Editing a nanobody against a Novosphingobium monooxygenase

The target is an antibiotic biosynthesis monooxygenase from Novosphingobium.

Target sequence: MTFAKQYVLTAAEDKVTDLKLALLALAIRVRSIPGASGVEVLQDRDDPANFLFIEHWDSAEAHQSGGKLLGKEAFAPIMGAIGAPPKAYSLDSLMD

Starting nanobody, numbered sequentially along the chain: EVQLVESGGGLVQAGGSLRLSCVASGIPIDDLPLAWYRQPPGNERDWVATIFGGRIFYADSVKGRFTVSRDNAKNTLYLQMNSLEPEDTATYYCWDLLLDIWGQGTLVTVSS

All structures and binding effects described here are computed predictions, and none has been measured.

Is the D31W variant predicted to improve on the starting nanobody, our first template? D31, in CDR1, rests against the target's K72.

Result: Yes, a predicted improvement, and D31W joins the template. W31 lies against the target's G71, K72 and F75. The broad indole ring probably covers nonpolar surface that a short, charged aspartate cannot.

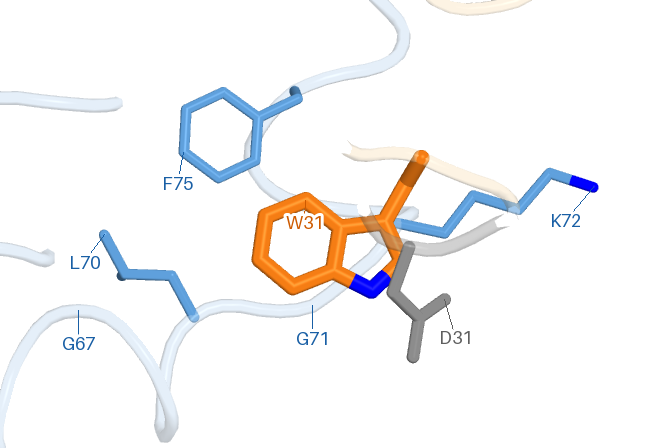
D31W, with the old side chain in gray, the new one in orange, and target residues including G71, K72 and F75 in blue. Only one of the repeated predictions is pictured each time, with dashes for its possible hydrogen bonds; the text goes by what most predictions agree on, which may be fewer bonds.

Would F52Y be a step backward for this binder? F52, in CDR2, nestles among the target's F75, M79, I82 and P86.

Result: Yes, predicted binding worsens, so F52 stays. Y52 keeps M79, I82 and P86 but trades F75 for I78. The patch is greasy, and the added hydroxyl likely finds no partner to repay the cost of burying it.

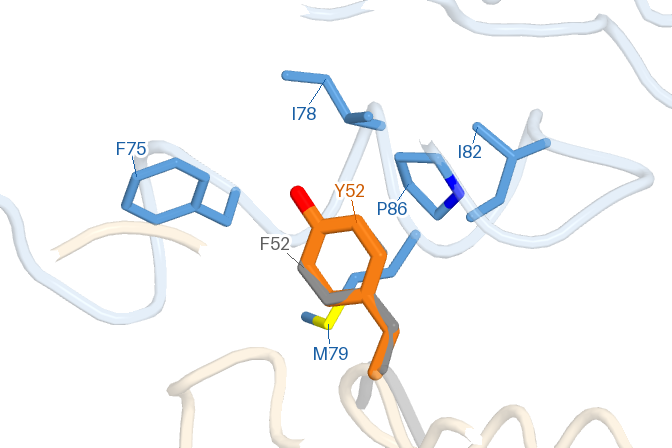
F52Y beside the target's F75, I78, M79, I82 and P86.

How does the L98F variant bind compared with the template? L98, in CDR3, leans on the target's F75 and makes a backbone hydrogen bond to K5.

Result: It is predicted to bind about as the template does, and is not kept. F98 touches the target's Y7, G67 and F75, but the bond to K5 is gone. The gain and the loss may cancel.

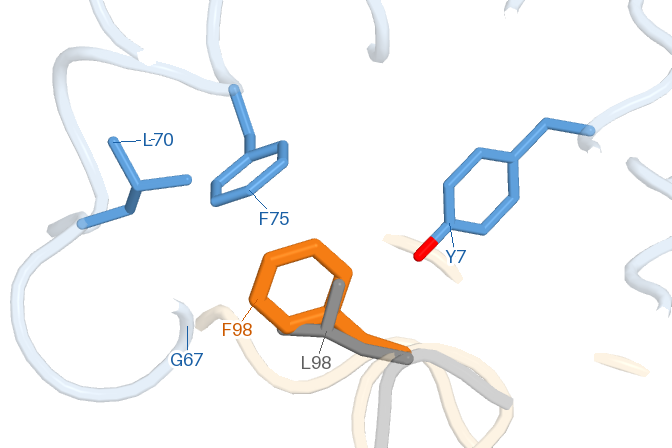
L98F with the target's Y7, G67, L70 and F75.

How does I27W affect the thermodynamic favourability of binding? I27, in CDR1, lies against the target's K68.

Result: It is essentially unaffected in the prediction, so I27 stays. W27 meets the same lysine and nothing new, which suggests that extra bulk has little to cover here.

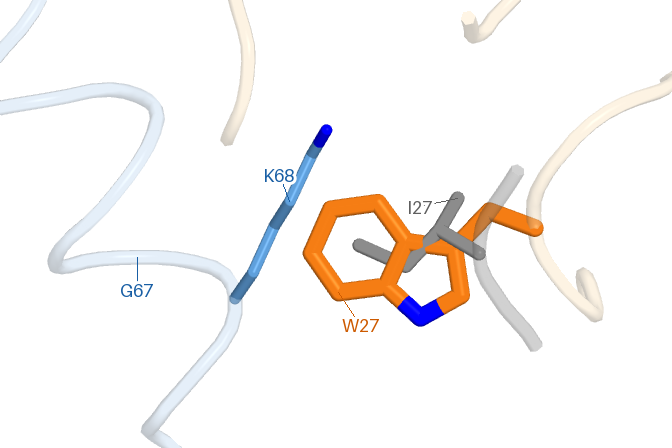
I27W near the target's G67 and K68.

Is D30E/R55T/L99I an upgrade? In the template, D30 in CDR1 only grazes the target's K72, and R55 in CDR2 hydrogen-bonds to the backbone of I82. L99 in CDR3 rests on the target's Q64 and bonds to it through the backbone.

Result: No, a predicted downgrade, and the edits are dropped. E30 forms a salt bridge with K72, but T55 merely brushes M79, and I99 touches Q64 without the backbone bond. The lost hydrogen bonds may outweigh the salt bridge, though no one edit can be singled out.

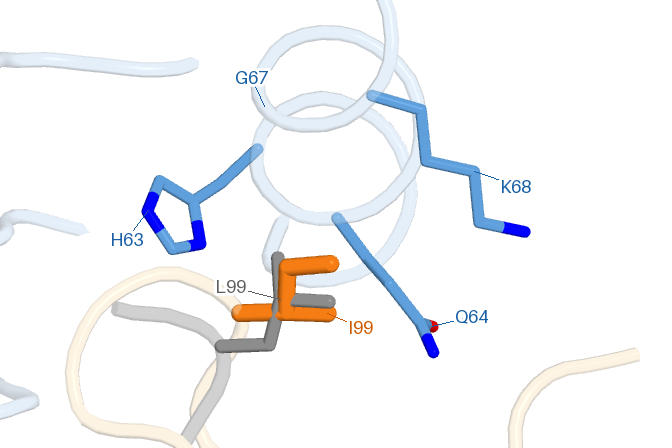
The L99I edit beside the target's H63, Q64, G67 and K68.

Is the F57W/L97V/L98M variant an improvement over the template? F57, in CDR2, covers the target's loop from I82 to P85. In CDR3, L97 contacts the target's Y7 and A88, L98 contacts F75, and both make backbone hydrogen bonds to K5.

Result: Yes, a predicted improvement, and all three edits enter the template. W57 lies along the target's G83, A84 and P85 and hydrogen-bonds to the G83 backbone, which phenylalanine's ring cannot do. V97 makes only glancing contacts, while M98 touches G67 and F75 and forms a backbone bond to Y7. The binder's W31 also gains the target's M79, and its P33 gains P86. The interface seems to settle differently, and the credit belongs to the set.

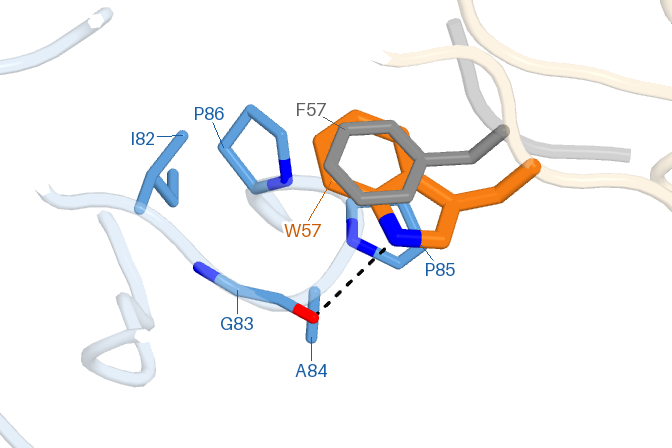
The F57W edit against the target's loop from I82 to P86.

Would G53K be a step backward? G53, in CDR2, is just within reach of the target's M79.

Result: Yes, predicted binding worsens sharply, and G53 stays. The variant has no reliable modelled pose, so contacts cannot explain the loss. A long, charged side chain may not fit beside this nonpolar patch, or the loop may need glycine's flexibility.

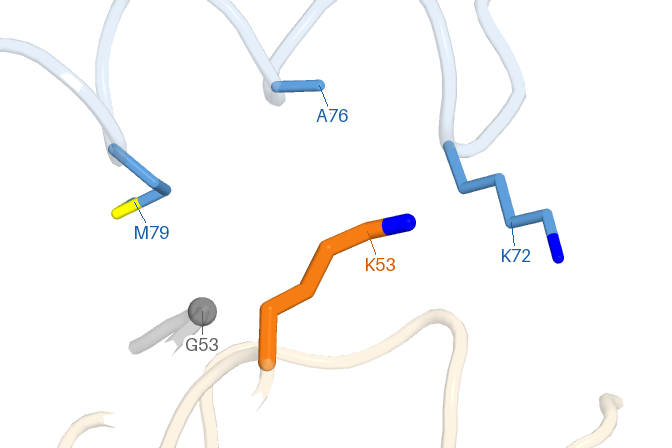
G53K with the target's K72, A76 and M79.

How does the R55P/V97I/L99I variant bind compared with the template? The binder's R55 bonds to the target's I82 backbone, V97 skims K5, Y7, P86 and A88, and L99 rests on G67.

Result: It is predicted to bind more weakly, and is set aside. I97 contacts A88 and makes a backbone bond to K5, but P55 barely reaches M79, and I99 only brushes H63 and Q64. Proline cannot donate arginine's hydrogen bond, which is a plausible cost, although the edits are not tested separately.

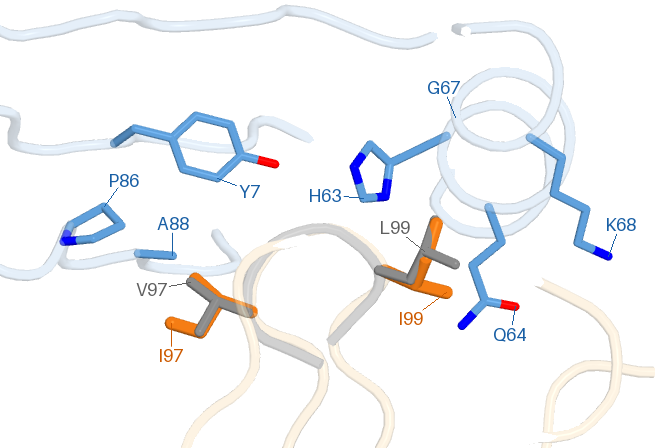
The V97I and L99I edits among target residues including Y7, H63, Q64, G67 and A88.

What does D30S do to the thermodynamic favourability of binding? In the current template, the binder's D30 forms a salt bridge with the target's K72.

Result: Predicted favourability is about unchanged, so D30 stays. S30 has no lasting contact with the target, while the binder's M98 picks up a backbone bond to H63. The salt bridge appears to be worth little, as is common for charge pairs exposed to water.

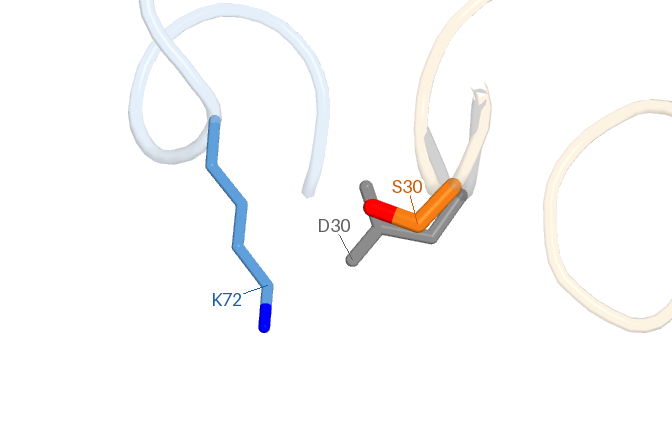
D30S near the target's K72.

Is L99G an upgrade? The binder's L99 sits against G67 in a target helix.

Result: No, more of a sidegrade in the prediction, and L99 is retained. G99 only grazes the target's K5, while the neighbouring M98 gains contact with Y7. Either the leucine side chain contributes little, or a more flexible loop makes up for its loss.

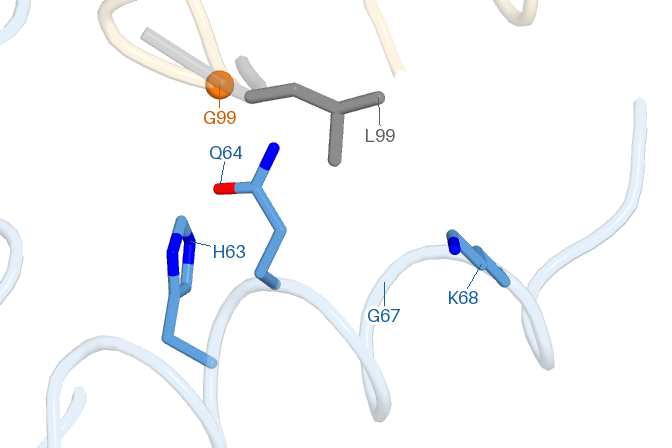
L99G beside the target's H63, Q64, G67 and K68.

Is the F52Y/R55L/D100I variant an improvement over the template? The binder's F52 contacts the target's F75, I78, M79, I82 and P86, and R55 bonds to the I82 backbone. D100, in CDR3, hydrogen-bonds to the target's S90.

Result: No, it is predicted to be a large step backward, and is discarded. No convincing pose emerges. F52Y was already unfavourable alone, and the other edits remove hydrogen-bonding side chains, so several costs may add up.

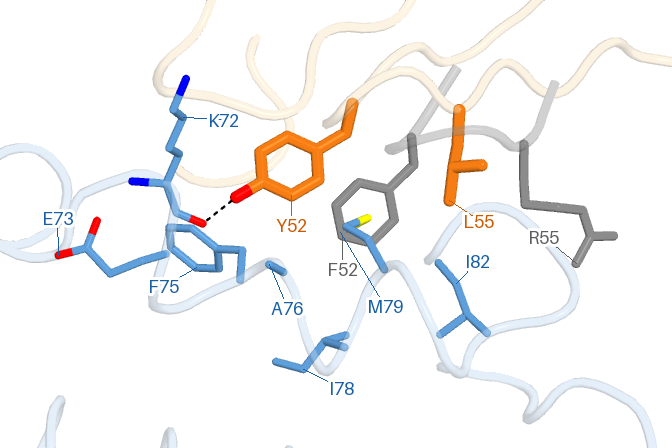
The F52Y and R55L edits near target residues including F75, I78, M79 and I82.

Would W57Y/D100Q/I101H be a step backward? The binder's W57 covers the target's G83, A84 and P85 and bonds to the G83 backbone. D100 bonds to the target's S90, and I101, also in CDR3, lightly touches Q64.

Result: Yes, predicted binding worsens greatly, and the template stands. The variant cannot be placed on the target with confidence. A smaller ring at 57 and the lost charge at 100 are possible causes, but there are no trustworthy contacts to check.

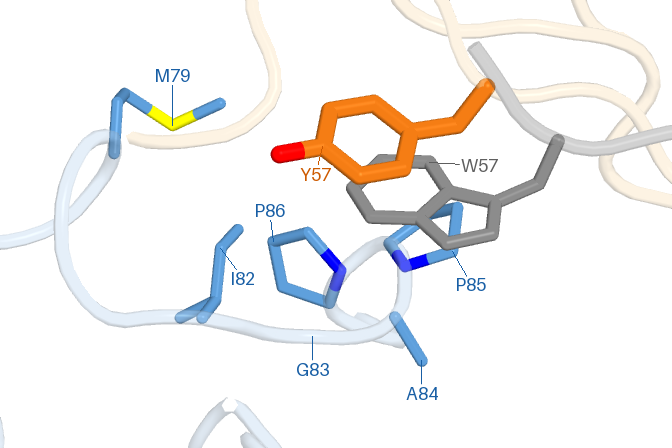
The W57Y edit with the target's M79 and its loop from I82 to P86.

How does the W57N/L99Y/D100G variant bind compared with the template? These edits replace the binder's W57 on the target's G83 to P85 stretch, L99 on G67, and D100 at S90.

Result: It is predicted to bind far more weakly, and is dropped. Again the pose is uncertain. Asparagine offers little of tryptophan's flat surface, and glycine has no side chain to reach S90, so the binder may lose its hold in separate places at once.

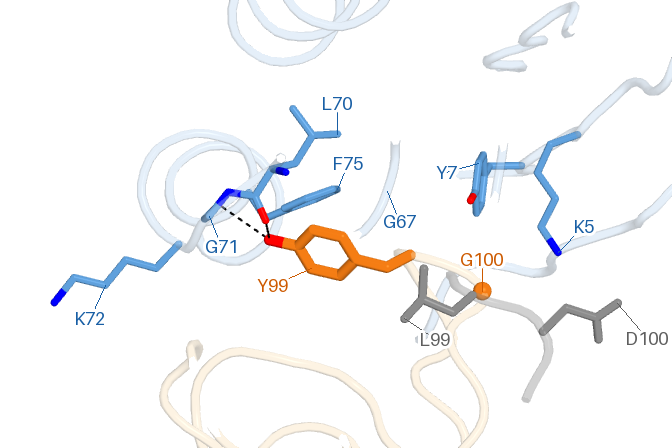
The L99Y and D100G edits near target residues including K5, Y7, G67 and F75.

How does M98F affect the thermodynamic favourability of binding? The binder's M98 touches the target's G67 and F75 and makes a backbone bond to Y7.

Result: Predicted favourability goes up, and M98F joins the template. F98 keeps the backbone bond and fits against the target's Y7, L9, F75 and P86, a nonpolar cluster well suited to an aromatic ring. The binder's W95 gains A88, V97 settles on P86, and D100 forms a salt bridge with K5, while the D30 salt bridge and the W57 hydrogen bond disappear. Phenylalanine here made no difference earlier, when it replaced leucine alongside F57 and L97, so its value probably depends on the surrounding residues.

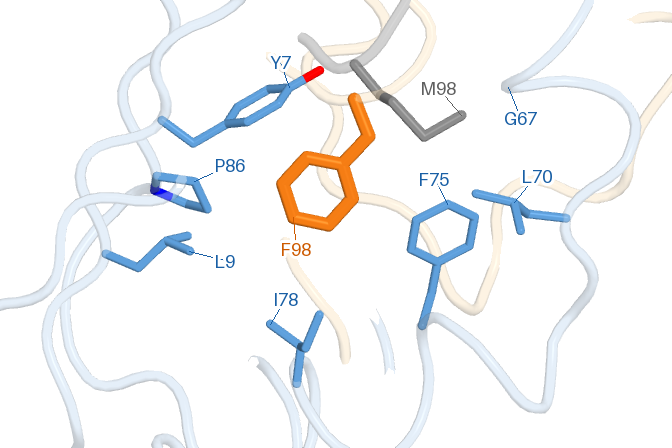
M98F among target residues including Y7, L9, F75 and P86.

Is L99V an upgrade? The binder's L99 still rests on the target's G67.

Result: No, a predicted downgrade, so L99 stays. V99 loses G67 and only skims H63. Since glycine was tolerated in the previous template, lost contact is an incomplete explanation. Branching close to the backbone may be awkward here, which would also fit the weaker predictions for both variants containing L99I.

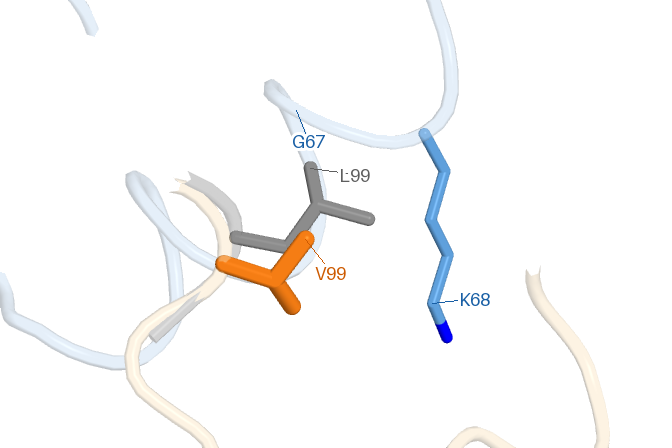
L99V beside the target's G67 and K68.

Is the P33N/T50N/L99F variant an improvement over the template? P33 in CDR1 contacts the target's P86, T50 in CDR2 contacts P85, and L99 contacts G67.

Result: No, it is a large step backward in predicted binding, and is rejected. N33 only brushes M79, and N50 barely meets P85. F99 spreads over the target's Q64, G67 and K68, the binder's F98 gains M79, and D30 regains its salt bridge. However, the binder's W31 loses F75 and M79, and L32 loses F75. Polar amides probably suit the target's prolines poorly, and CDR1 appears to slip, though the blame cannot be divided among the edits.

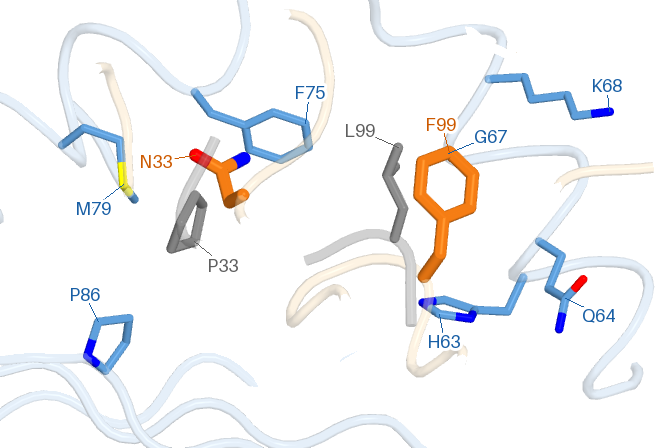
The L99F and P33N edits with target residues including Q64, G67, K68, M79 and P86.

Would D30Q be a step backward? The binder's D30 now makes only a faint contact with the target's M79.

Result: No, the prediction is more like standing still, and the edit is not kept. Q30 is just as distant. The neighbouring W31 gives up the target's G71 and F75 and gains A76, apparently at little net cost.

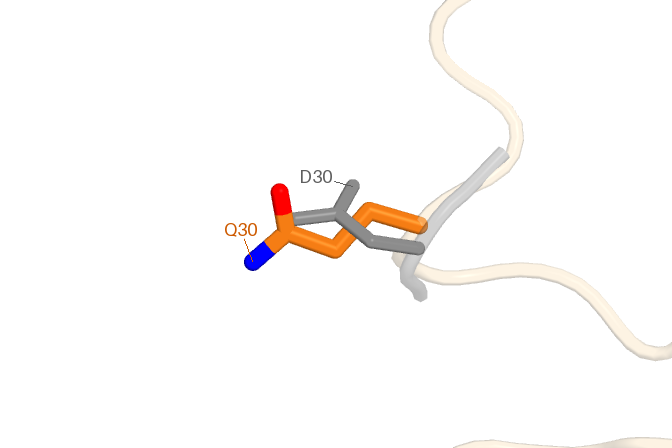
D30Q, with no target residue close enough to be drawn.

How does the D30Y variant bind compared with the template? This edit puts an aromatic ring where the binder's D30 grazes the target's M79.

Result: It is predicted to bind much as the template does, so D30 remains. Y30 hardly reaches M79, and the binder's W31 shifts as it did with glutamine. Position 30 seems too peripheral for its chemistry to matter much.

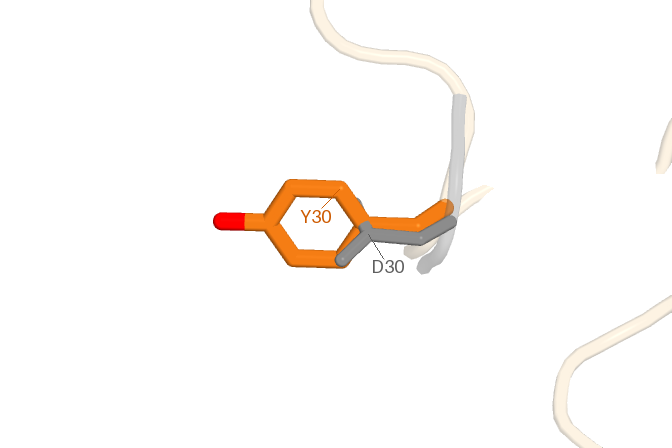
D30Y, with no target residue near enough to be shown.

What does L32Y do to the thermodynamic favourability of binding? L32, in CDR1, lies against the target's F75.

Result: It is about unchanged in the prediction, and L32 stays. Y32 also contacts F75. The binder's W57 recovers its bond to G83, and L99 gains K68 and a backbone bond to Q64. Meanwhile W31 loses F75, F98 loses L9, and D100 loses a backbone bond to Q64. The larger ring seems to redistribute contacts to no net benefit.

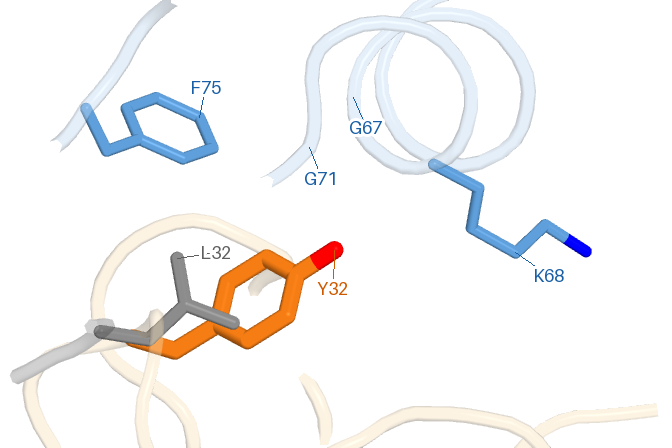
L32Y with the target's G67, K68, G71 and F75.

The best design overall carries D31W/F57W/L97V/L98F. It is predicted to bind far better than the starting nanobody, with a confidently modelled interface.

Final sequence: EVQLVESGGGLVQAGGSLRLSCVASGIPIDWLPLAWYRQPPGNERDWVATIFGGRIWYADSVKGRFTVSRDNAKNTLYLQMNSLEPEDTATYYCWDVFLDIWGQGTLVTVSS

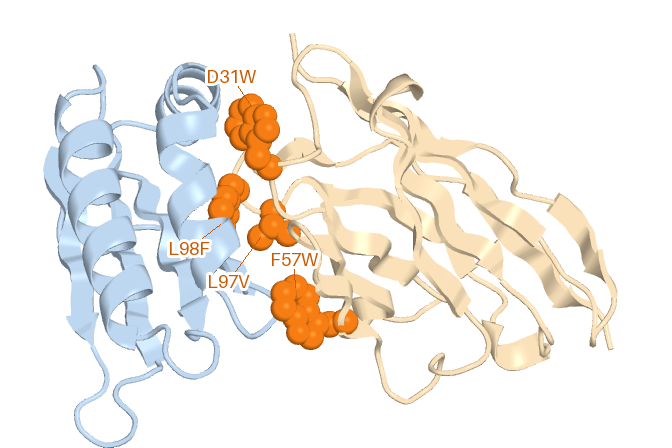
The final complex, with the target in pale blue, the binder in pale orange, and the side chains that differ from the start as orange spheres.

For this target, the predictions favor large, mostly nonpolar rings at the centre of the interface. The binder's W31 covers the target's G71, K72, F75 and M79. Its F52 sits among I78, M79, I82 and P86, and its F98 reaches Y7, L9, F75 and P86. The target's loop from G83 to P86 is met by the binder's W57, P33, T50, V97 and framework W47, although W57 and V97 were only introduced as part of a set.

The predictions also favor keeping the binder's R55, which bonds to the target's I82 backbone, and D100, which pairs with K5 and S90. Every variant replacing either fared worse, but always with other edits present. Substitutions at the binder's positions 27, 30 and 32 bring no predicted gain, and a salt bridge to the target's K72 appears dispensable. The edits to avoid are a hydroxyl on the ring at 52, lysine in place of G53, valine and possibly isoleucine at 99, and, more tentatively, polar replacements for the residues facing the target's P85 and P86.